User: My target is an ATPase from Acidianus: MTKVIKRDDSEEDLIYEKIVVSVLKTGASVEIARKIAFIVIGKIYSDGKDKISARELTSLILQQLKKENEEWYRRWIAFDKIAKKRETEKEIQ
My starting design is a nanobody: DVQLQASGGGSVQAGGSLRLSCVASQNISRFFVTGWYRQVPGSQRERVALIIGDDPNYAGSVEGRFTISRDNAKNSIYLQMNNLKPEDSAVYYCRAKDKPSYWGQGTQVTVSS

Predicted starting complex, target first:
Amino acid sequence: MTKVIKRDDSEEDLIYEKIVVSVLKTGASVEIARKIAFIVIGKIYSDGKDKISARELTSLILQQLKKENEEWYRRWIAFDKIAKKRETEKEIQ
Amino acid sequence: DVQLQASGGGSVQAGGSLRLSCVASQNISRFFVTGWYRQVPGSQRERVALIIGDDPNYAGSVEGRFTISRDNAKNSIYLQMNNLKPEDSAVYYCRAKDKPSYWGQGTQVTVSS
């Protein structure tokens, strides 16, 4: 199973439901959140690598989310800045 | 087994710069996580800068002043340290994370006021 390597060097499993929940928090519908999670996991597995950084995972999710709705993308960026003190948009560019 | 050789430490006045090098005995690209930690006597080693996959990550205290890089052709990782402060004084260790992790022997950085 693919591992996500966090910014503090810790590992966790790549979990479909965590991606779904993260997208739902932006206000996206369950249908869209599931669609994005399937696309992202599919891309990761097609690469055949057993590890992905949290930054790269977030980049993949946000590429799909922006295509679906710019406002949901902006809500994710805003949540990270305010709640996590993280400049996610700069990190993924 | 992988051996890591750290170098580039020394003494410098505050505001100065140093560049640390760490050369690996094997292909550095096999390690998903590589980077630098530092330690002052009586404290635990603390993260300074890591490359995770291809993504650099920095401790907040060094962000904007330090730059980590990797050269796979030379089996090396580097830490460019600019605008050094006395609180940056420590032994700097490079690390290549695997099971188990491999550590360099350390290189002393001393920053005087």
């Amino acid at each position: 199973m693919t591992k996500v390597i966090k910014r503090d060097d810790s590992e966790e499993d790549l979990i479909y439901e965590k991606i779904v929940v993260s997208v739902l928090k932006t206000g996206a519908s369950v249908e869209i959140a599931r669609k994005i999670a399937f696309i992202v996991i599919g891309k990761i597995y097609s690469d055949g690598k057993d590890k992905i950084s949290a930054r790269e995972l977030t980049s993949l999710i946000l590429q799909q989310l922006k295509k679906e709705n710019e406002e949901w993308y902006r809500r994710w960026i805003a949540f990270d800045k305010i709640a996590k003190k993280r400049e996610t948009e700069k990190e993924i560019q | 087994d992988v051996q890591l050789q750290a170098s580039g430490g020394g003494s410098v006045q505050a505001g100065g710069s140093l560049r640390l090098s760490c050369v690996a005995s094997q292909n550095i690209s096999r390690f998903f996580v590589t980077g630098w930690y530092r330690q002052v006597p009586g404290s635990q080693r603390e993260r300074v800068a890591l490359i995770i996959g291809d993504d650099p990550n920095y401790a907040g205290s060094v962000e904007g002043r330090f730059t980590i890089s990797r050269d796979n052709a030379k089996n090396s990782i580097y830490l460019q340290m600019n605008n050094l402060k006395p609180e940056d004084s420590a032994v700097y260790y490079c690390r290549a994370k695997d099971k188990p992790s491999y550590w360099g022997q350390g290189t002393q950085v001393t920053v005087s006021s």
How does it sit on the target?

Reply: The prediction gives it no reliable placement. Every structure and outcome here comes from computation, with no assay behind it. Numbering runs sequentially along each chain, and each variant is compared with the template, the best design so far.

User: With I to T at position 52 and D to T at position 55, is the nanobody predicted to bind more strongly or more weakly?

Reply: More weakly. These CDR2 changes replace a hydrophobic side chain and an acid with small polar ones. Neither design has a dependable pose, so contacts cannot say why.

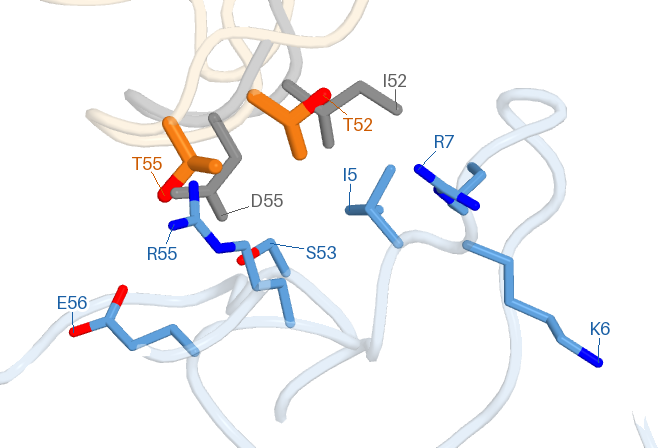
I to T at position 52 and D to T at position 55 near target I5 and R55, with old side chains gray, new ones orange and target residues blue. Dashes in these pictures mark polar contacts in a single prediction; the text follows the consensus of the predictions, so the two can differ.

User: Would V to N at position 33 with R to K at position 95 bind less or more avidly?

Reply: Less avidly, by prediction. CDR1 gains an amide and CDR3 keeps its positive charge, but the placement stays uncertain and offers no explanation.

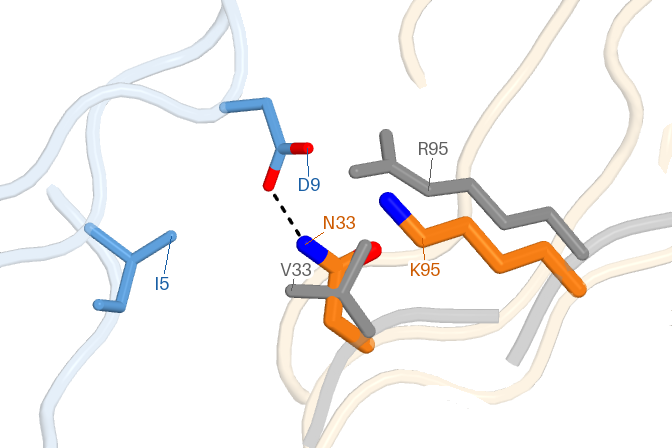
V to N at position 33 and R to K at position 95, with target I5 and D9.

User: Would F to W at position 32 with L to F at position 50 hurt its grip?

Reply: Yes, predicted binding weakens. Both side chains grow, in CDR1 and CDR2 respectively, and the binder still finds no clear site. The start remains the template.

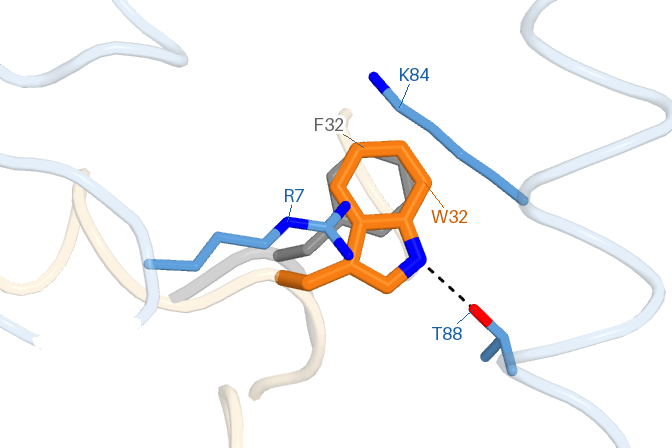
F to W at position 32, with the old binder overlaid on the new pose near target R7, K84 and T88.

User: Is V to T at position 33 with I to Q at position 52 worth pursuing?

Reply: Yes, it is predicted to bind better, and it becomes the template. A defined pose emerges: binder T33 rests against target D9 and hydrogen-bonds to it, while binder Q52 touches target I5 and hydrogen-bonds to D9 and the K6 backbone. Valine and isoleucine side chains cannot make such bonds, which may explain the pair's gain.

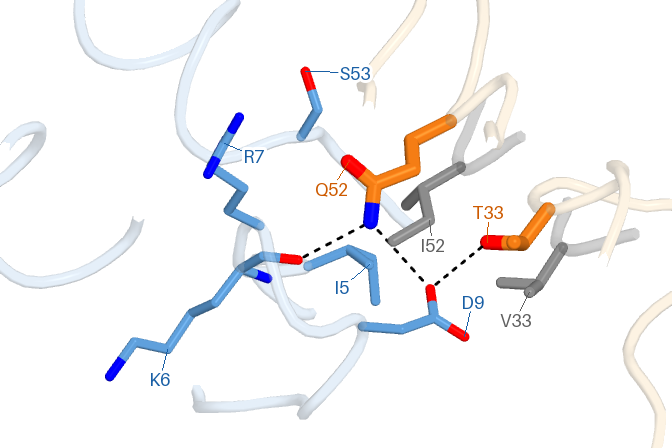
V to T at position 33 and I to Q at position 52, with target I5, K6 and D9.

User: Does F to M at position 32 push affinity up or down?

Reply: Far down, in the prediction. Binder F32 nestles against the target's strand residues I5, K51, I52 and S53, and with methionine the pose becomes unreliable. A flexible chain probably cannot replace the ring's broad, rigid surface.

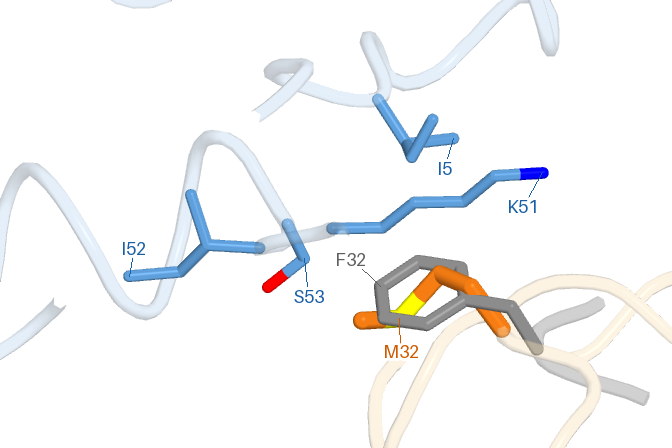
F to M at position 32, with target I5, K51, I52 and S53.

User: Would F to P at position 32 with K to Y at position 97 outcompete the template?

Reply: No, it is expected to lose badly. It gives up the binder's F32 ring and the salt bridge from binder K97 to target D9, and no credible pose remains. Either loss could be responsible.

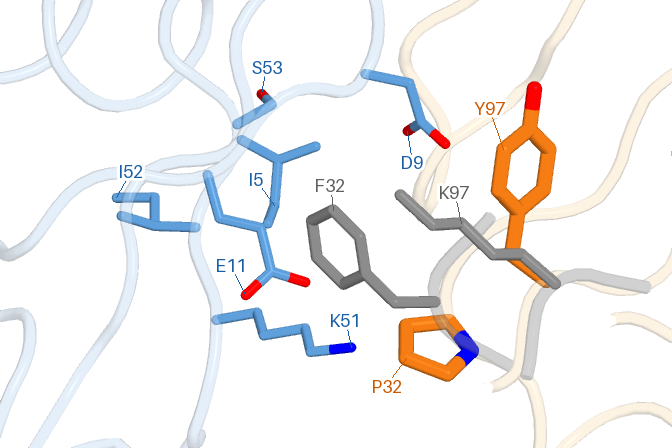
F to P at position 32 and K to Y at position 97, overlaid on the earlier pose near target I5, D9 and K51.

User: Does D to Y at position 55 with K to R at position 97 make a stronger or weaker binder?

Reply: A stronger one, as modelled, and both changes carry forward. Binder D55 hydrogen-bonds to target S53 but sits near the like charge of E56, whereas neutral tyrosine lies against the target's helical R55 and E56. Binder R97 keeps lysine's contacts with target D9 and adds a salt bridge to E11, despite approaching positive K51. Relieved repulsion and wider charge pairing may both contribute.

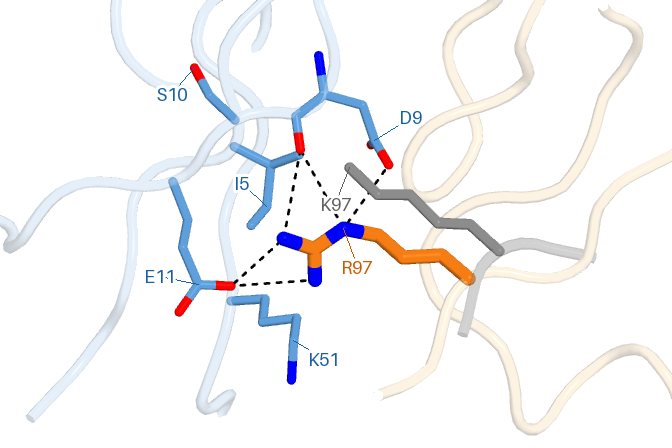
K to R at position 97, with target D9, E11 and K51.

User: Would Y to R at position 55 with N to D at position 57 bind less or more avidly?

Reply: Less avidly, by prediction. Binder R55 forms a salt bridge with target E56 but nears the target's own R55. Binder D57 pairs with target R7 and R55, where asparagine only grazes R7. Meanwhile, target D9 loses its packing with binder T33 and L50 and its hydrogen bond from Q52. Those losses and the repulsion may outweigh the new bridges.

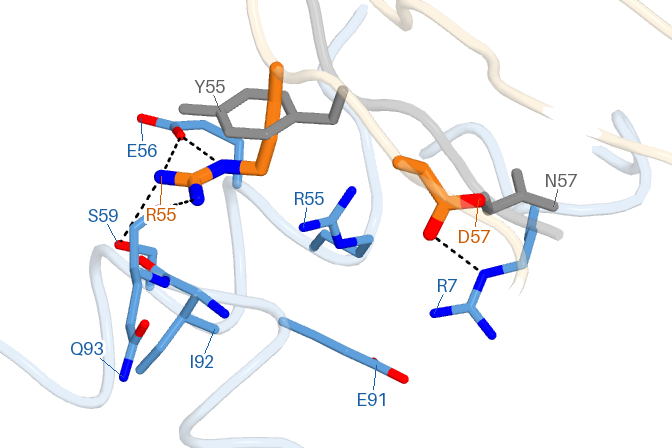
Y to R at position 55 and N to D at position 57, with target R7, R55 and E56.

User: Would R to K at position 95, on its own, hurt the grip?

Reply: No, predicted binding improves, and this becomes the template. Both residues form a salt bridge with target D9, so the contacts do not explain the gain. The same change loses when paired with N33 in the starting nanobody, which shows how little a pair reveals about either member.

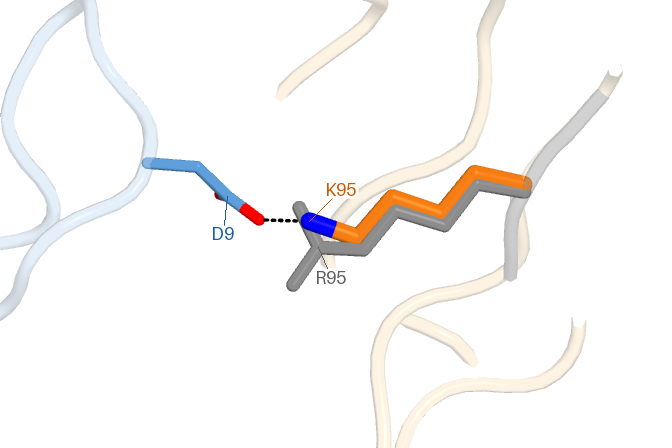
R to K at position 95, with target D9.

User: Is Q to P at position 52 with Y to R at position 55 worth pursuing?

Reply: No, computed binding is far worse, with no trustworthy placement. Proline cannot reproduce glutamine's hydrogen bonds to target K6 and D9, and arginine replaces the ring lying against target R55 and E56. Both could matter.

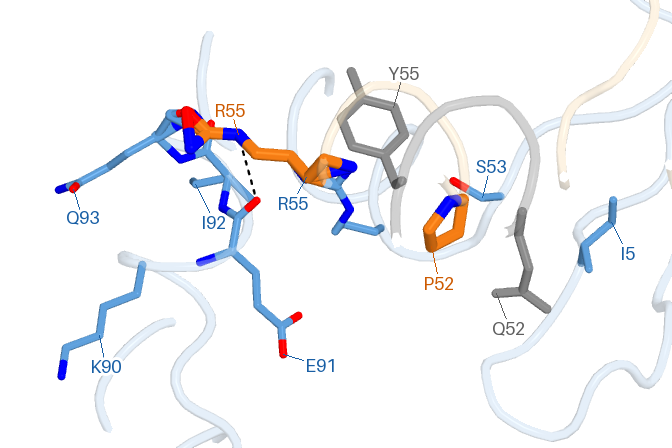
Q to P at position 52 and Y to R at position 55, with target I5, S53 and R55.

User: Does T to S at position 33 with Y to I at position 55 move affinity up or down?

Reply: Sharply down, as predicted, and the pose turns uncertain. Serine lacks the methyl that may help binder T33 fit against target D9, and isoleucine may cover target R55 and E56 less well than a flat ring.

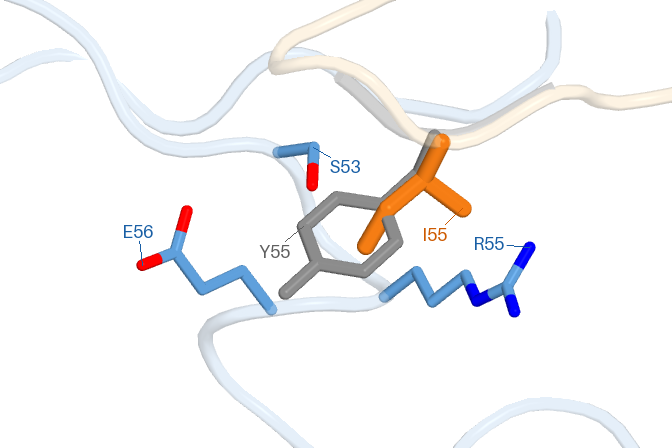
Y to I at position 55, overlaid on the earlier pose near target S53, R55 and E56.

User: Would L to Y at position 50 with Q to D at position 52 outcompete the template?

Reply: No, it is predicted to fall far behind, without a settled pose. Binder L50 and Q52 both contact target D9. Tyrosine could crowd that spot, while aspartate would put an acid beside an acid and remove a hydrogen-bond donor.

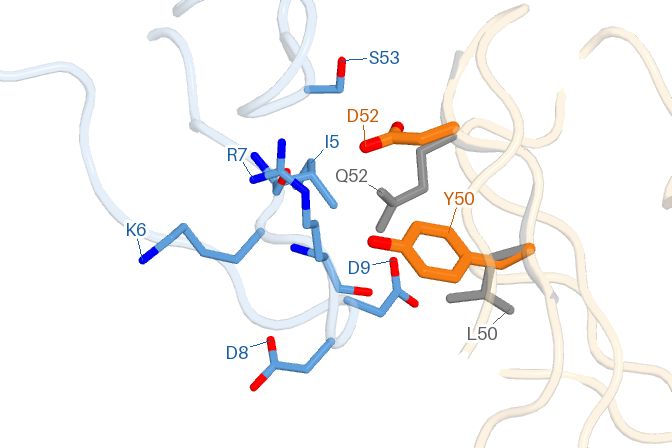
L to Y at position 50 and Q to D at position 52, overlaid on the earlier pose near target K6 and D9.

User: Is the variant with Q to I at position 52 and K to R at position 95 stronger or weaker?

Reply: Much weaker, in the prediction, and no longer reliably placed. Both changes restore starting residues. Isoleucine forfeits the hydrogen bonds to target K6 and D9, and arginine undoes an earlier gain, so both plausibly contribute.

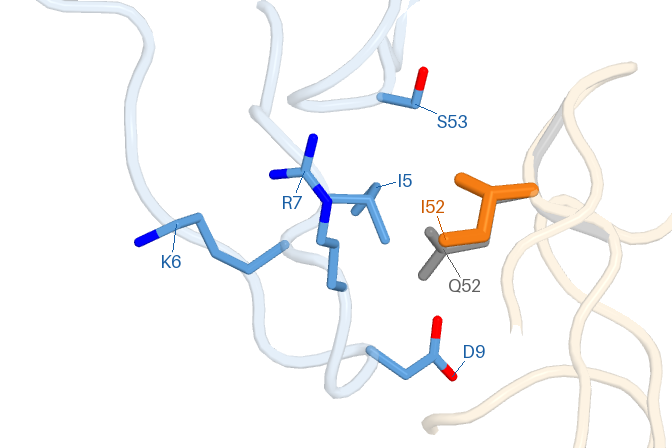
Q to I at position 52, overlaid on the earlier pose near target I5, K6 and D9.

User: Would T to S at position 33 with L to M at position 50 bind less or more avidly?

Reply: Far less avidly, as modelled. Binder S33 keeps the hydrogen bond to target D9 but loses the packing, while M50 touches D9 as leucine does. Binder Y37 and R47 gain bonds to target D9 and D8 respectively, but binder Q52, Y55 and P56 lose contacts with target D9, E56 and R55. These modest changes seem to unseat CDR2.

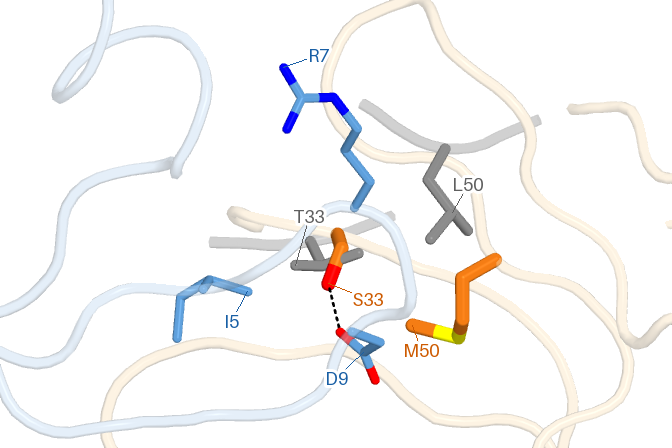
T to S at position 33 and L to M at position 50, with target I5, R7 and D9.

User: Would D to Y at position 98 hurt the grip?

Reply: Yes, predicted binding weakens. Neither residue at this CDR3 position touches the target consistently, so the contacts leave the cause open.

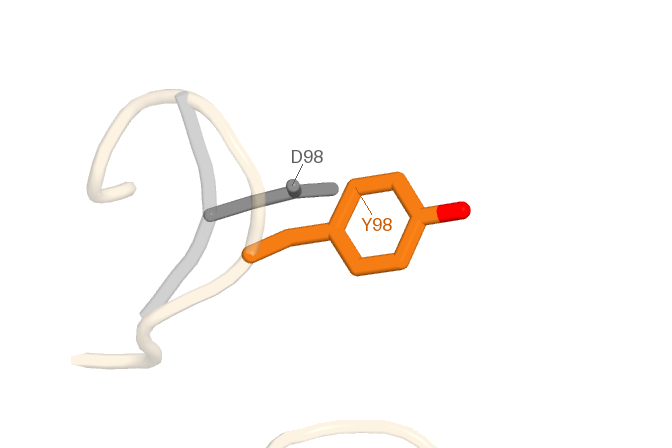
D to Y at position 98, with no target residue close enough to draw.

User: Is F to E at position 32 with Q to D at position 52 worth pursuing?

Reply: No, it is expected to bind far worse, and its placement is unclear. Acids replace the ring against the target's strands and the amide bonded to target K6 and D9. Lost packing and repulsion from D9 are both plausible causes.

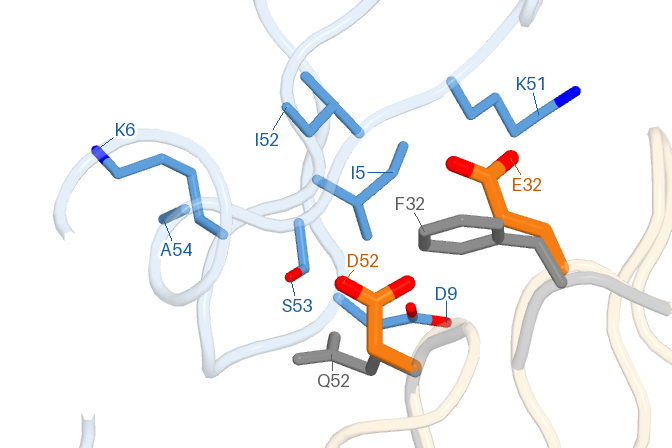
F to E at position 32 and Q to D at position 52, overlaid on the earlier pose near target I5, D9 and K51.

User: Does D to Y at position 98 with P to V at position 100 push affinity up or down?

Reply: Up, by prediction, and both changes are kept. Unlike the aspartate, binder Y98 now hydrogen-bonds to target D50, leans on K51 and bonds to it through its own backbone. Neither residue at position 100 makes steady contact. Since tyrosine alone loses, removing the rigid proline may let CDR3 bring it to the target.

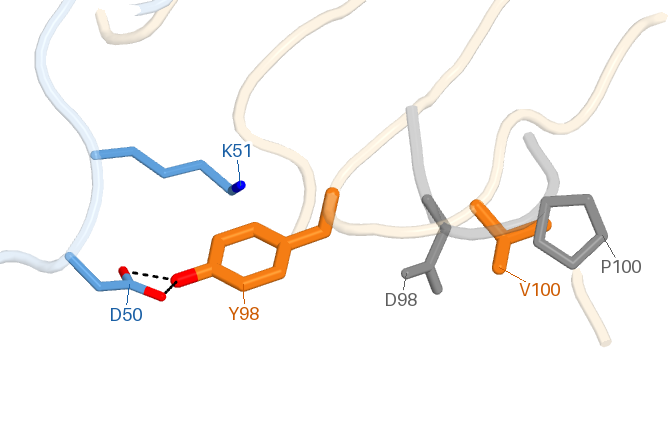
D to Y at position 98 and P to V at position 100, with target D50 and K51.

User: Which design is best overall, and what does this target want?

Reply: That variant is best, predicted to bind far better than the start, with moderate confidence in its interface. Its sequence is: DVQLQASGGGSVQAGGSLRLSCVASQNISRFFTTGWYRQVPGSQRERVALIQGDYPNYAGSVEGRFTISRDNAKNSIYLQMNNLKPEDSAVYYCKARYKVSYWGQGTQVTVSS

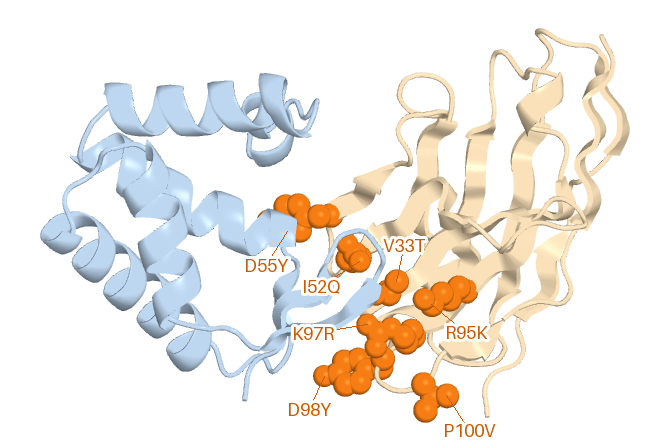
The final complex, with the target pale blue, the binder pale orange and side chains differing from the start as orange spheres.

The predictions favor surrounding the target's acidic D9 with hydrogen-bond donors and positive charge: binder T33, K95 and R97, the last also reaching target E11. They favor an amide at binder Q52 for the target's K6 backbone. They also favor binder aromatics: F32 on the target's strands, Y55 on its helical R55 and E56, and Y98 by its D50 and K51 when V100 accompanies it.

They disfavor replacing binder F32 and, though the evidence comes only from paired changes, trimming T33 to serine, replacing L50 or Y55, or putting an acid, proline or isoleucine at position 52. New salt bridges appear to be a poor trade when they cost contacts around target D9.